The target is the plasmid maintenance system killer protein from Bacteroidota.

Target sequence: MGIVSIKHKGLKLYWTKGDGSKLPPERLTTIAKILTVLDRAKQVPKDFEVFRNWRIHPLKGELKGHWSLDVSGNFRITFMFIDGNAEIVDYQDTH

Starting minibinder sequence: QMSLEEIRNKFYKVAKLFLEEKIDSKEFSKRFFKLFDEAIKIGQPKGFFDIFLDLRKEKQKKLQ

The predicted pose of the binder on its target:
């Protein structure tokens, strides 16, 4: 259980040190909420379904095996969920 | 300013209402995120989602 690796440097800085300077300031609270739920999640997608606006869904193509959570507009947090751990957590524009 | 204990108690109540179907997922998310904002103000944003997961697990046990 837990976030064990973060790809996006700004997310990593925010999660590990509380420094959100590399992320959009207007999205910091949404990102914090997503990361906090992700750190405690035990089942995907089940544990995210209560958060309808985040629209948990699997990705296809190059990101097959990853999940997506909406942050805003075209921006998402993506991750793999392997053996109860969130891995390769990223913040990206998927358009 | 709310204490950590007050925030945790309110999380518990909101999660219980949702699992008892007294509020829907939209209302749960709204109240959960408001309390999460309070947790950020006191520098204690982590660990609150466990309250929901534990209560849901307890409910699932009763159905077995």
């Amino acid at each position: 259980m837990g976030i064990v690796s973060i790809k996006h440097k700004g997310l990593k800085l925010y999660w590990t040190k509380g420094d959100g300077s590399k992320l959009p300031p207007e999205r910091l609270t949404t990102i914090a909420k997503i990361l906090t739920v992700l750190d405690r999640a035990k089942q995907v997608p089940k544990d995210f379904e209560v958060f309808r606006n985040w629209r948990i869904h699997p990705l296809k193509g190059e990101l097959k095996g990853h999940w997506s959570l909406d942050v805003s507009g075209n921006f998402r947090i993506t991750f793999m969920f392997i053996d109860g751990n969130a891995e390769i957590v990223d913040y990206q524009d998927t358009h | 300013q709310m204490s950590l204990e007050e925030i945790r108690n309110k999380f518990y109540k909101v999660a219980k209402l949702f699992l008892e179907e007294k509020i829907d997922s939209k209302e749960f998310s709204k109240r959960f995120f408001k309390l999460f904002d309070e947790a950020i103000k006191i520098g204690q944003p982590k660990g609150f989602f466990d309250i929901f997961l534990d209560l849901r697990k307890e409910k699932q046990k009763k159905l077995q």

Every structure and binding outcome here is a computed prediction, and none comes from an experiment.

Mutant 1 changes binder Arg56 to Lys and is predicted to bind more weakly than the starting design, which serves as the first template. Arg56, in helix 3, forms a salt bridge with target Asp47 and lies against target Lys46 despite their like charges. The mutant cannot be placed reliably. Lysine keeps the charge, so arginine's reach or hydrogen-bonding geometry may matter.

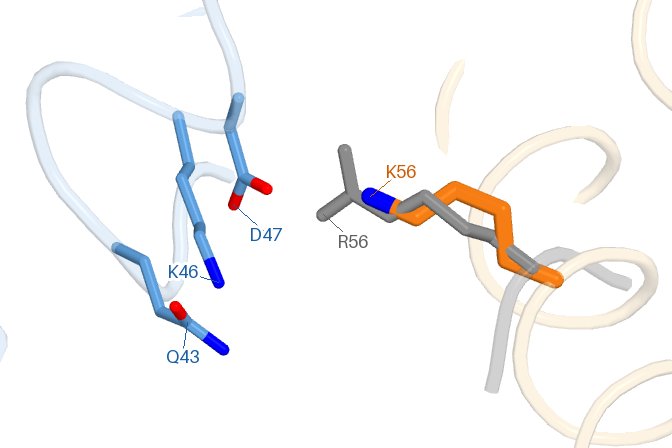
Arg56 to Lys near target Gln43, Lys46 and Asp47, with the old side chain gray, the new one orange and target residues blue. These views use one predicted model apiece and draw its polar contacts as dashes; the text counts only contacts that most of the models share.

Mutant 2 changes Phe32 to His, Phe49 to Ser, Asp50 to Val and Leu53 to Phe. Predicted affinity falls sharply. In the template, both phenylalanines touch target Phe51, Asp50 pairs with target Arg40, and Leu53 meets target Lys42 and Asp47. No dependable pose emerges, plausibly because nonpolar packing and a salt bridge are removed together.

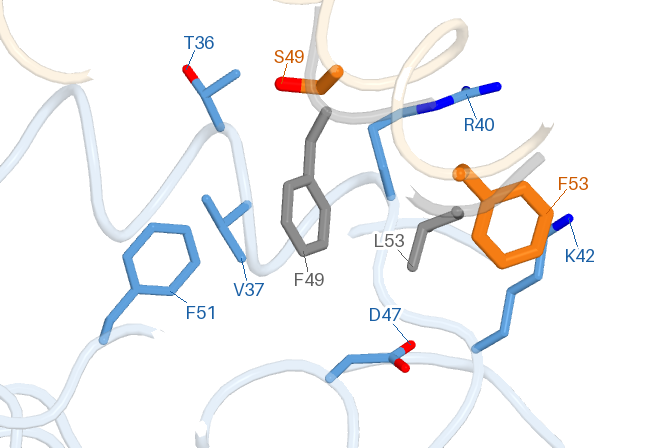
Phe49 to Ser and Leu53 to Phe, with target Val37, Lys42, Asp47 and Phe51.

Mutant 3 changes Phe28 to Ala, Pro45 to Gln, Phe49 to Ile and Leu53 to Trp, and comes out behind in the prediction. Ala28 loses the ring's contacts with target Val50 and Phe51. The binder shifts, with Gln45 against target Thr36 and both Ile49 and Trp53 against target Val37. These contacts may not repay the lost packing around Val50 and Phe51.

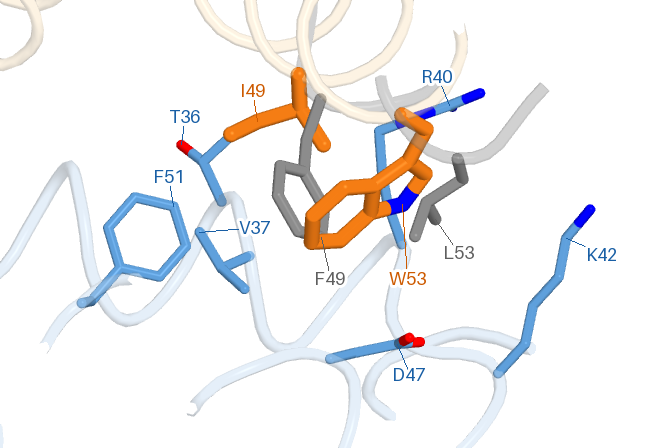
Phe49 to Ile and Leu53 to Trp, with target Val37, Arg40, Asp47 and Phe51.

Mutant 4 changes Phe18 to Trp, Phe36 to Leu, Phe49 to Tyr and Asp54 to Gly. By the model, it is far less likely to bind. Template Phe18 rests on target Val50, and Phe36 covers Ala32, Lys33 and Thr36 on a target helix. The mutant's placement is uncertain. Reshaping several aromatic contacts could spoil the fit, and glycine could loosen helix 3.

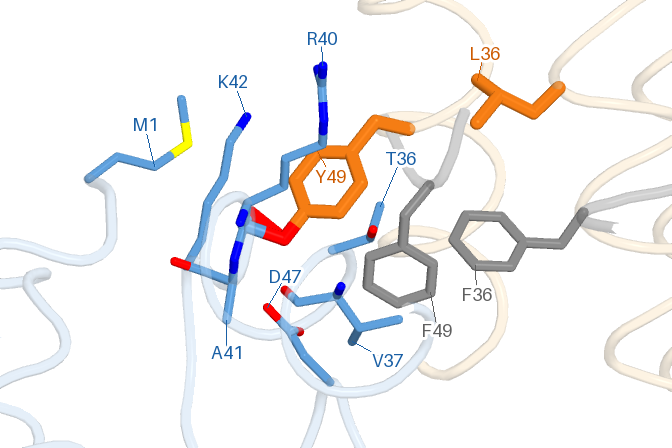
Phe49 to Tyr and Phe36 to Leu, with target Thr36, Val37, Arg40 and Asp47.

Mutant 5, with Gly47 to Ile, Phe49 to Leu and Arg56 to Glu, is predicted to be strongly deleterious. Binder Gly47 has no lasting target contact, and there is no trustworthy pose for the new side chains. The charge reversal is a plausible cause, since it puts an acid where arginine pairs with target Asp47.

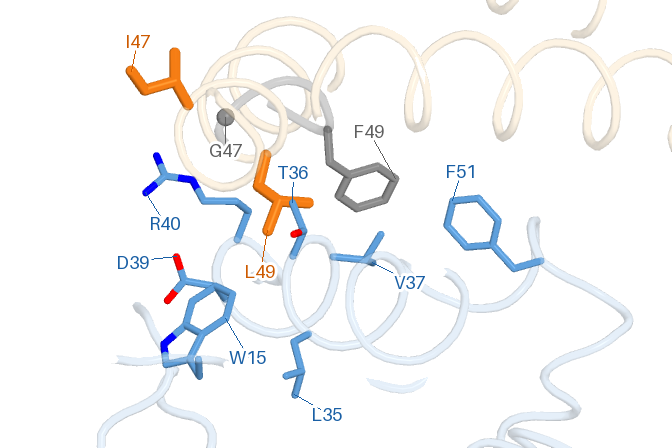
Phe49 to Leu and Gly47 to Ile, with target Trp15, Val37, Arg40 and Phe51.

Mutant 6 changes Gly47 to Asn, Phe49 to Val and Leu53 to Pro, and predicted affinity drops steeply. The model finds no convincing arrangement. Valine offers less surface to target Val37 and Phe51, while proline, lacking a backbone amide hydrogen, may distort helix 3 where it faces target Asp47.

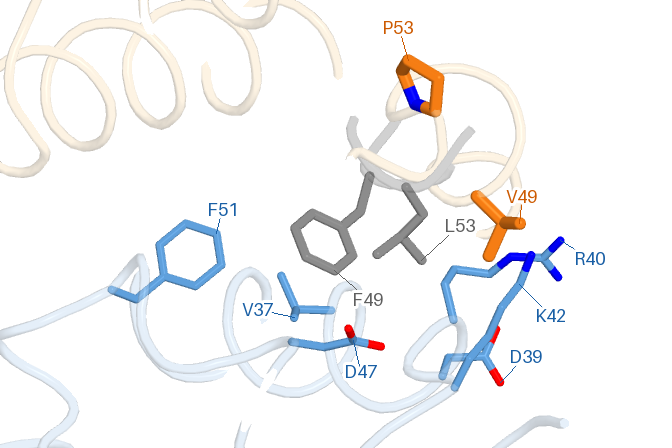
Phe49 to Val and Leu53 to Pro, with target Val37, Lys42, Asp47 and Phe51.

Mutant 7 changes Phe33 to Trp, Leu53 to Glu and Arg56 to Glu. It is predicted to bind much more weakly. Phe33, in helix 2, lies against target Lys33, Phe51 and Trp54, and the other two positions contact target Asp47. The new pose is unresolved, but repulsion between that aspartate and the added glutamates is a reasonable suspicion.

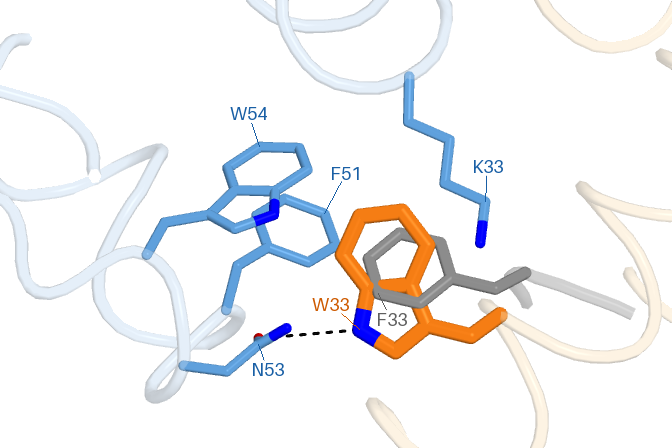
Phe33 to Trp, with target Lys33, Phe51 and Trp54.

Mutant 8 changes only Phe49 to Ile, and predicted affinity rises greatly. The phenylalanine touches target Val37, Asp47 and Phe51, whereas isoleucine sits against target Val37 and Arg40. Binder Phe36 now reaches target Val37, binder Ile40 meets target Lys33, and binder Lys46 pairs with target Asp39, although some packing on target Val50 and Phe51 goes. The compact, branched side chain may let the binder settle better against the target helix. Mutant 3 also carries Ile49, so its other changes apparently outweigh the benefit. Mutant 8 becomes the template.

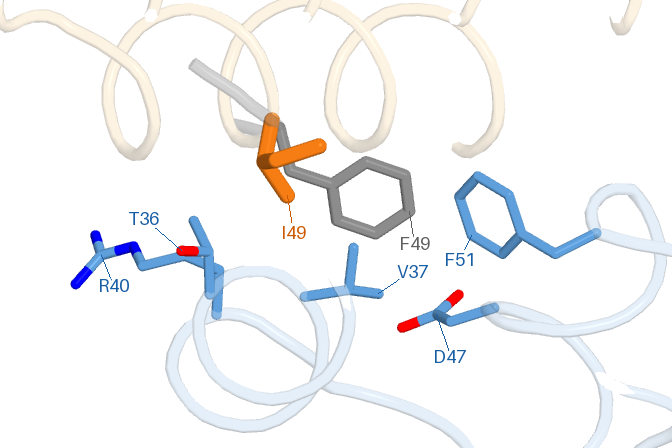
Phe49 to Ile, with target Val37, Arg40, Asp47 and Phe51.

Mutant 9 changes Ser29 to Asp and comes out far behind in the prediction. This helix 2 serine has no persistent contact in the template. Aspartate lies against target Val50, while binder Phe28 leaves that valine and binder Phe33 leaves target Lys33 and Trp54. Placing a charge on a nonpolar surface is probably costly.

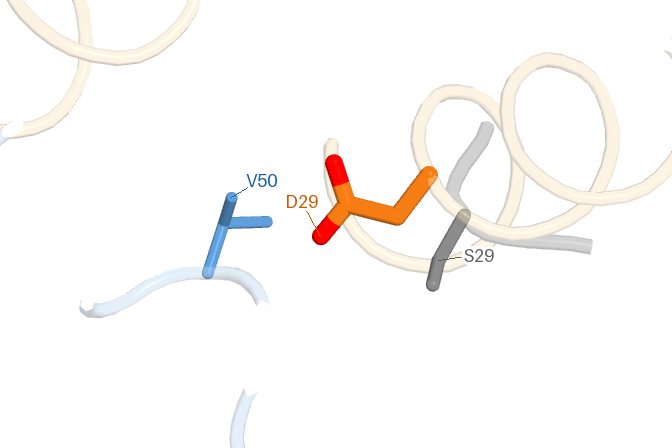
Ser29 to Asp, with target Val50.

Mutant 10 changes Ile49 to Phe, Asp50 to Trp and Phe52 to Tyr. The set is predicted to be highly deleterious. Trp50 gives up the salt bridge to target Arg40, and Tyr52 loses contact with target Val50 and Phe51. The neighboring contacts gained in mutant 8 also vanish, suggesting that the reversion at 49 accounts for part of the loss.

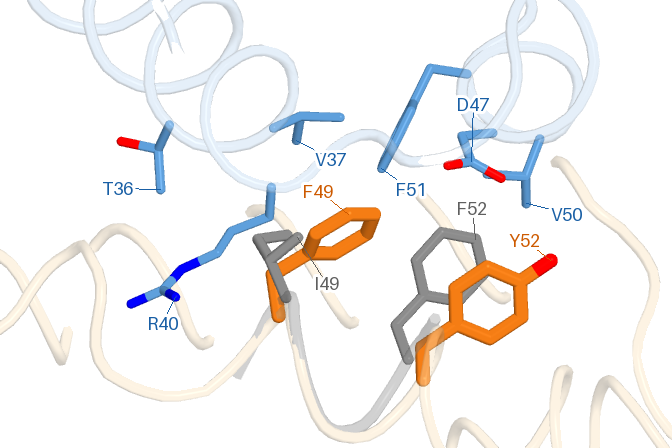
Ile49 to Phe and Phe52 to Tyr, with target Val37, Arg40, Val50 and Phe51.

Mutant 11 changes Phe33 to Asp, Lys46 to Ser and Gln60 to Glu, and is predicted to bind more tightly. Asp33 trades aromatic packing for a salt bridge with target Lys33. Glu60 pairs with target Lys46, which glutamine only grazes. Ser46 gives up contacts with target Trp15, Asp39 and Arg40, and binder Asp37 loses its bridge to target Lys33. The new charge pairs may outweigh these losses, helped by restored packing on target Val50 and Phe51, though no change is isolated. All three pass into the template.

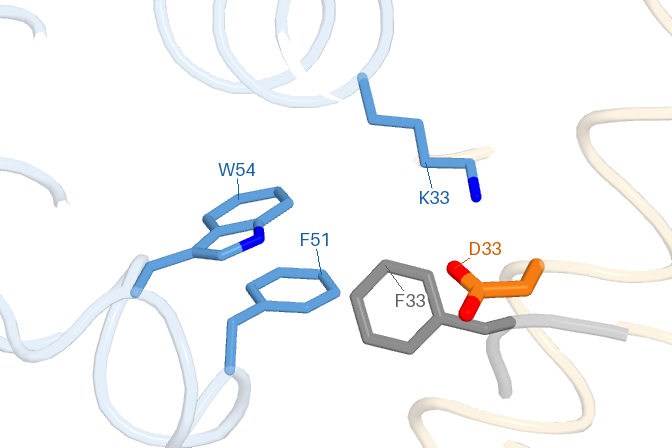
Phe33 to Asp, with target Lys33, Phe51 and Trp54.

Mutant 12, with Ser25 to Asp, Phe36 to Met and Leu53 to Pro, is much less likely to bind, by the model. The binder docks differently: position 25 moves from target Val50 to Phe51, position 36 from around target Lys33 to Thr29, and position 53 from target Arg40 and Asp47 to Trp15. Losing the ring and putting proline in a helix could each undermine the original fit.

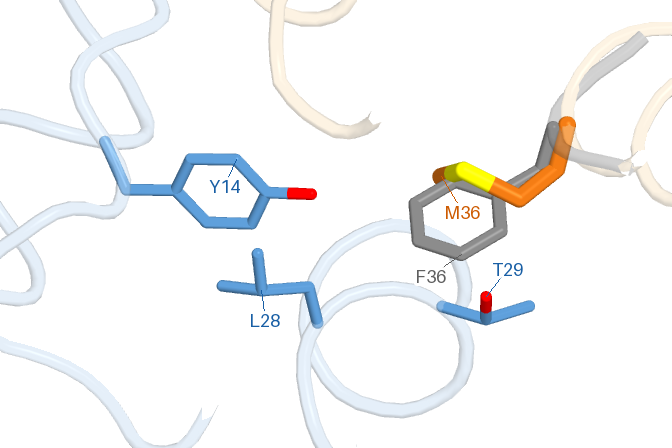
Phe36 to Met, with target Tyr14, Leu28 and Thr29.

Mutant 13 changes Phe32 to Met, Phe36 to Asn and Lys57 to Ala. Predicted affinity falls a long way. Met32 loses contact with target Lys33 and Phe51, and Asn36 meets target Thr29 and Lys33 in a displaced pose. Lys57 only brushes target Lys42 in the template, so the lost helix 2 packing seems the likelier cause.

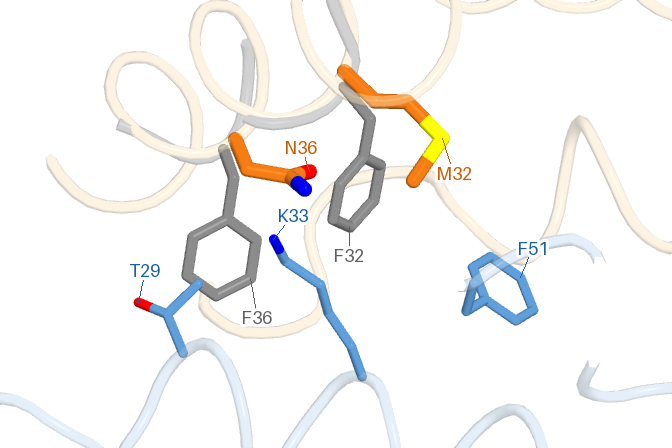
Phe36 to Asn and Phe32 to Met, with target Thr29, Lys33 and Phe51.

Mutant 14 changes Ser29 to Met, Arg56 to His and Glu60 to Asp, and is predicted to be deleterious. Met29 gains contact with target Phe51 and Trp54, and Asp60 keeps the bridge to target Lys46. His56, however, loses the hydrogen bond to target Gln43 and the bridge to target Asp47. As in mutant 1, arginine appears hard to replace.

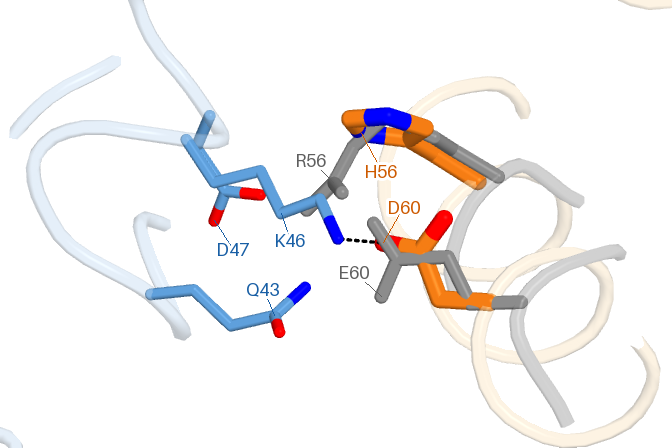
Arg56 to His and Glu60 to Asp, with target Gln43, Lys46 and Asp47.

Mutant 15 changes Phe11 to Leu, Phe32 to Val, Ile51 to Met and Phe52 to Tyr. It comes out ahead in the prediction. Positions 11 and 51 make no sustained target contact. Val32 touches target Val50 and Phe51, and Tyr52 stays on Val50. Some nearby packing is lost, but binder Ser25 gains a hydrogen bond to target Arg52, and binder Ser29 bonds to the backbone of target Val50 and Arg52. The smaller residue at 32 may help helix 2 approach this loop, although the changes cannot be separated. All four join the template.

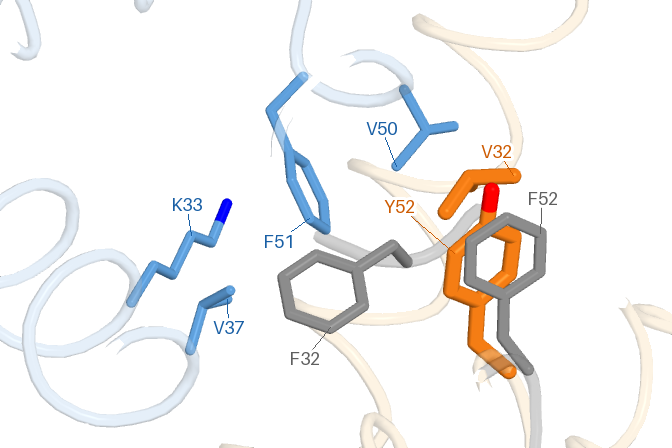
Phe32 to Val and Phe52 to Tyr, with target Lys33, Val37, Val50 and Phe51.

Mutant 16 changes Ser29 to Tyr, Phe36 to Asp, Pro45 to Asn and Ile49 to Gln, and is predicted to bind far more weakly. It has no reliable docking. Template Phe36 and Ile49 both cover target Val37 and Phe51, a surface that likely suits polar replacements poorly. Tyrosine may also be too bulky where Ser29 bonds to the target backbone.

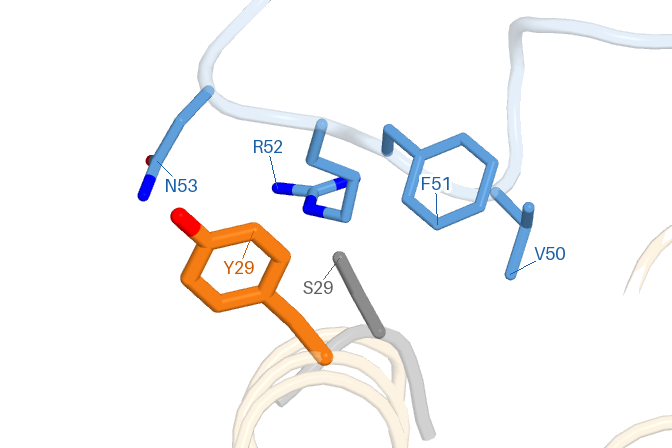
Ser29 to Tyr, with target Val50, Phe51, Arg52 and Asn53.

Mutant 17 changes Glu60 to Asp and is predicted to be neutral, so the template stands. The shorter acid only skims target Lys46 instead of forming a salt bridge. That pair seems to contribute little here, which suggests that the loss in mutant 14 comes from its other changes.

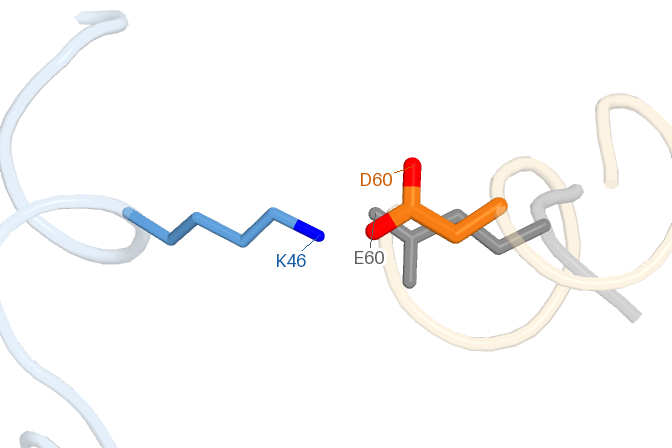
Glu60 to Asp, with target Lys46.

Mutant 18 changes Leu55 to Phe, and predicted affinity is essentially unchanged. Neither side chain at this helix 3 position holds a contact with the target, which fits the result. The template keeps leucine.

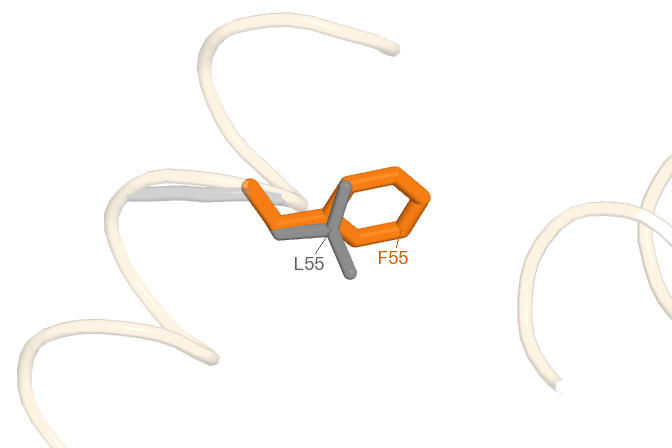
Leu55 to Phe, with no target residue near enough to draw.

Mutant 19 changes Ser46 to Ala, Tyr52 to Thr and Asp54 to Ala, and lands far behind in the prediction. The direct contacts explain little: Ala46 still meets target Arg40, Thr52 still meets target Val50, and Asp54 only grazes target Lys42 to begin with. Binder Ser29 does lose its hydrogen bonds to the target backbone, so the cost may be indirect.

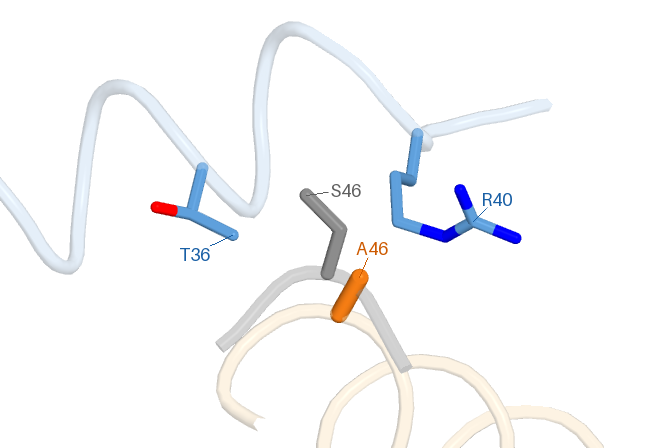
Ser46 to Ala, with target Thr36 and Arg40.

The best design is mutant 15, which has a confidently modelled interface and is predicted to bind far more tightly than the start. It carries Phe11 to Leu, Phe32 to Val, Phe33 to Asp, Lys46 to Ser, Phe49 to Ile, Ile51 to Met, Phe52 to Tyr and Gln60 to Glu.

Final sequence: QMSLEEIRNKLYKVAKLFLEEKIDSKEFSKRVDKLFDEAIKIGQPSGFIDMYLDLRKEKEKKLQ

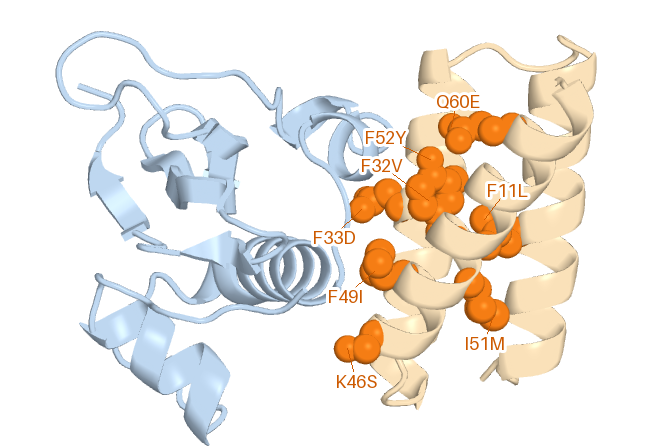
The final complex, with the target pale blue, the binder pale orange and side chains that differ from the start as orange spheres.

The predictions favor a binder whose helices 2 and 3 present a nonpolar center to target Val37, Val50 and Phe51. Isoleucine in place of phenylalanine at binder position 49 has the clearest support. Phe36, Val32, Phe28 and Tyr52 complete the patch, though their evidence comes from combined changes. Beside it, small serines at 25 and 29 hydrogen-bond to the target loop spanning Val50 to Arg52.

Around this center, the predictions favor complementary charges: binder Asp33 and Asp37 facing target Lys33, binder Asp50 facing target Arg40, and binder Arg56 facing target Asp47, where even lysine falls short. Position 60 accepts either acid, and position 55 tolerates leucine or phenylalanine. The predictions disfavor aspartate at 29 and, with less certainty about individual blame, polar residues at 36 and 49, an acid at 56 and proline at 53.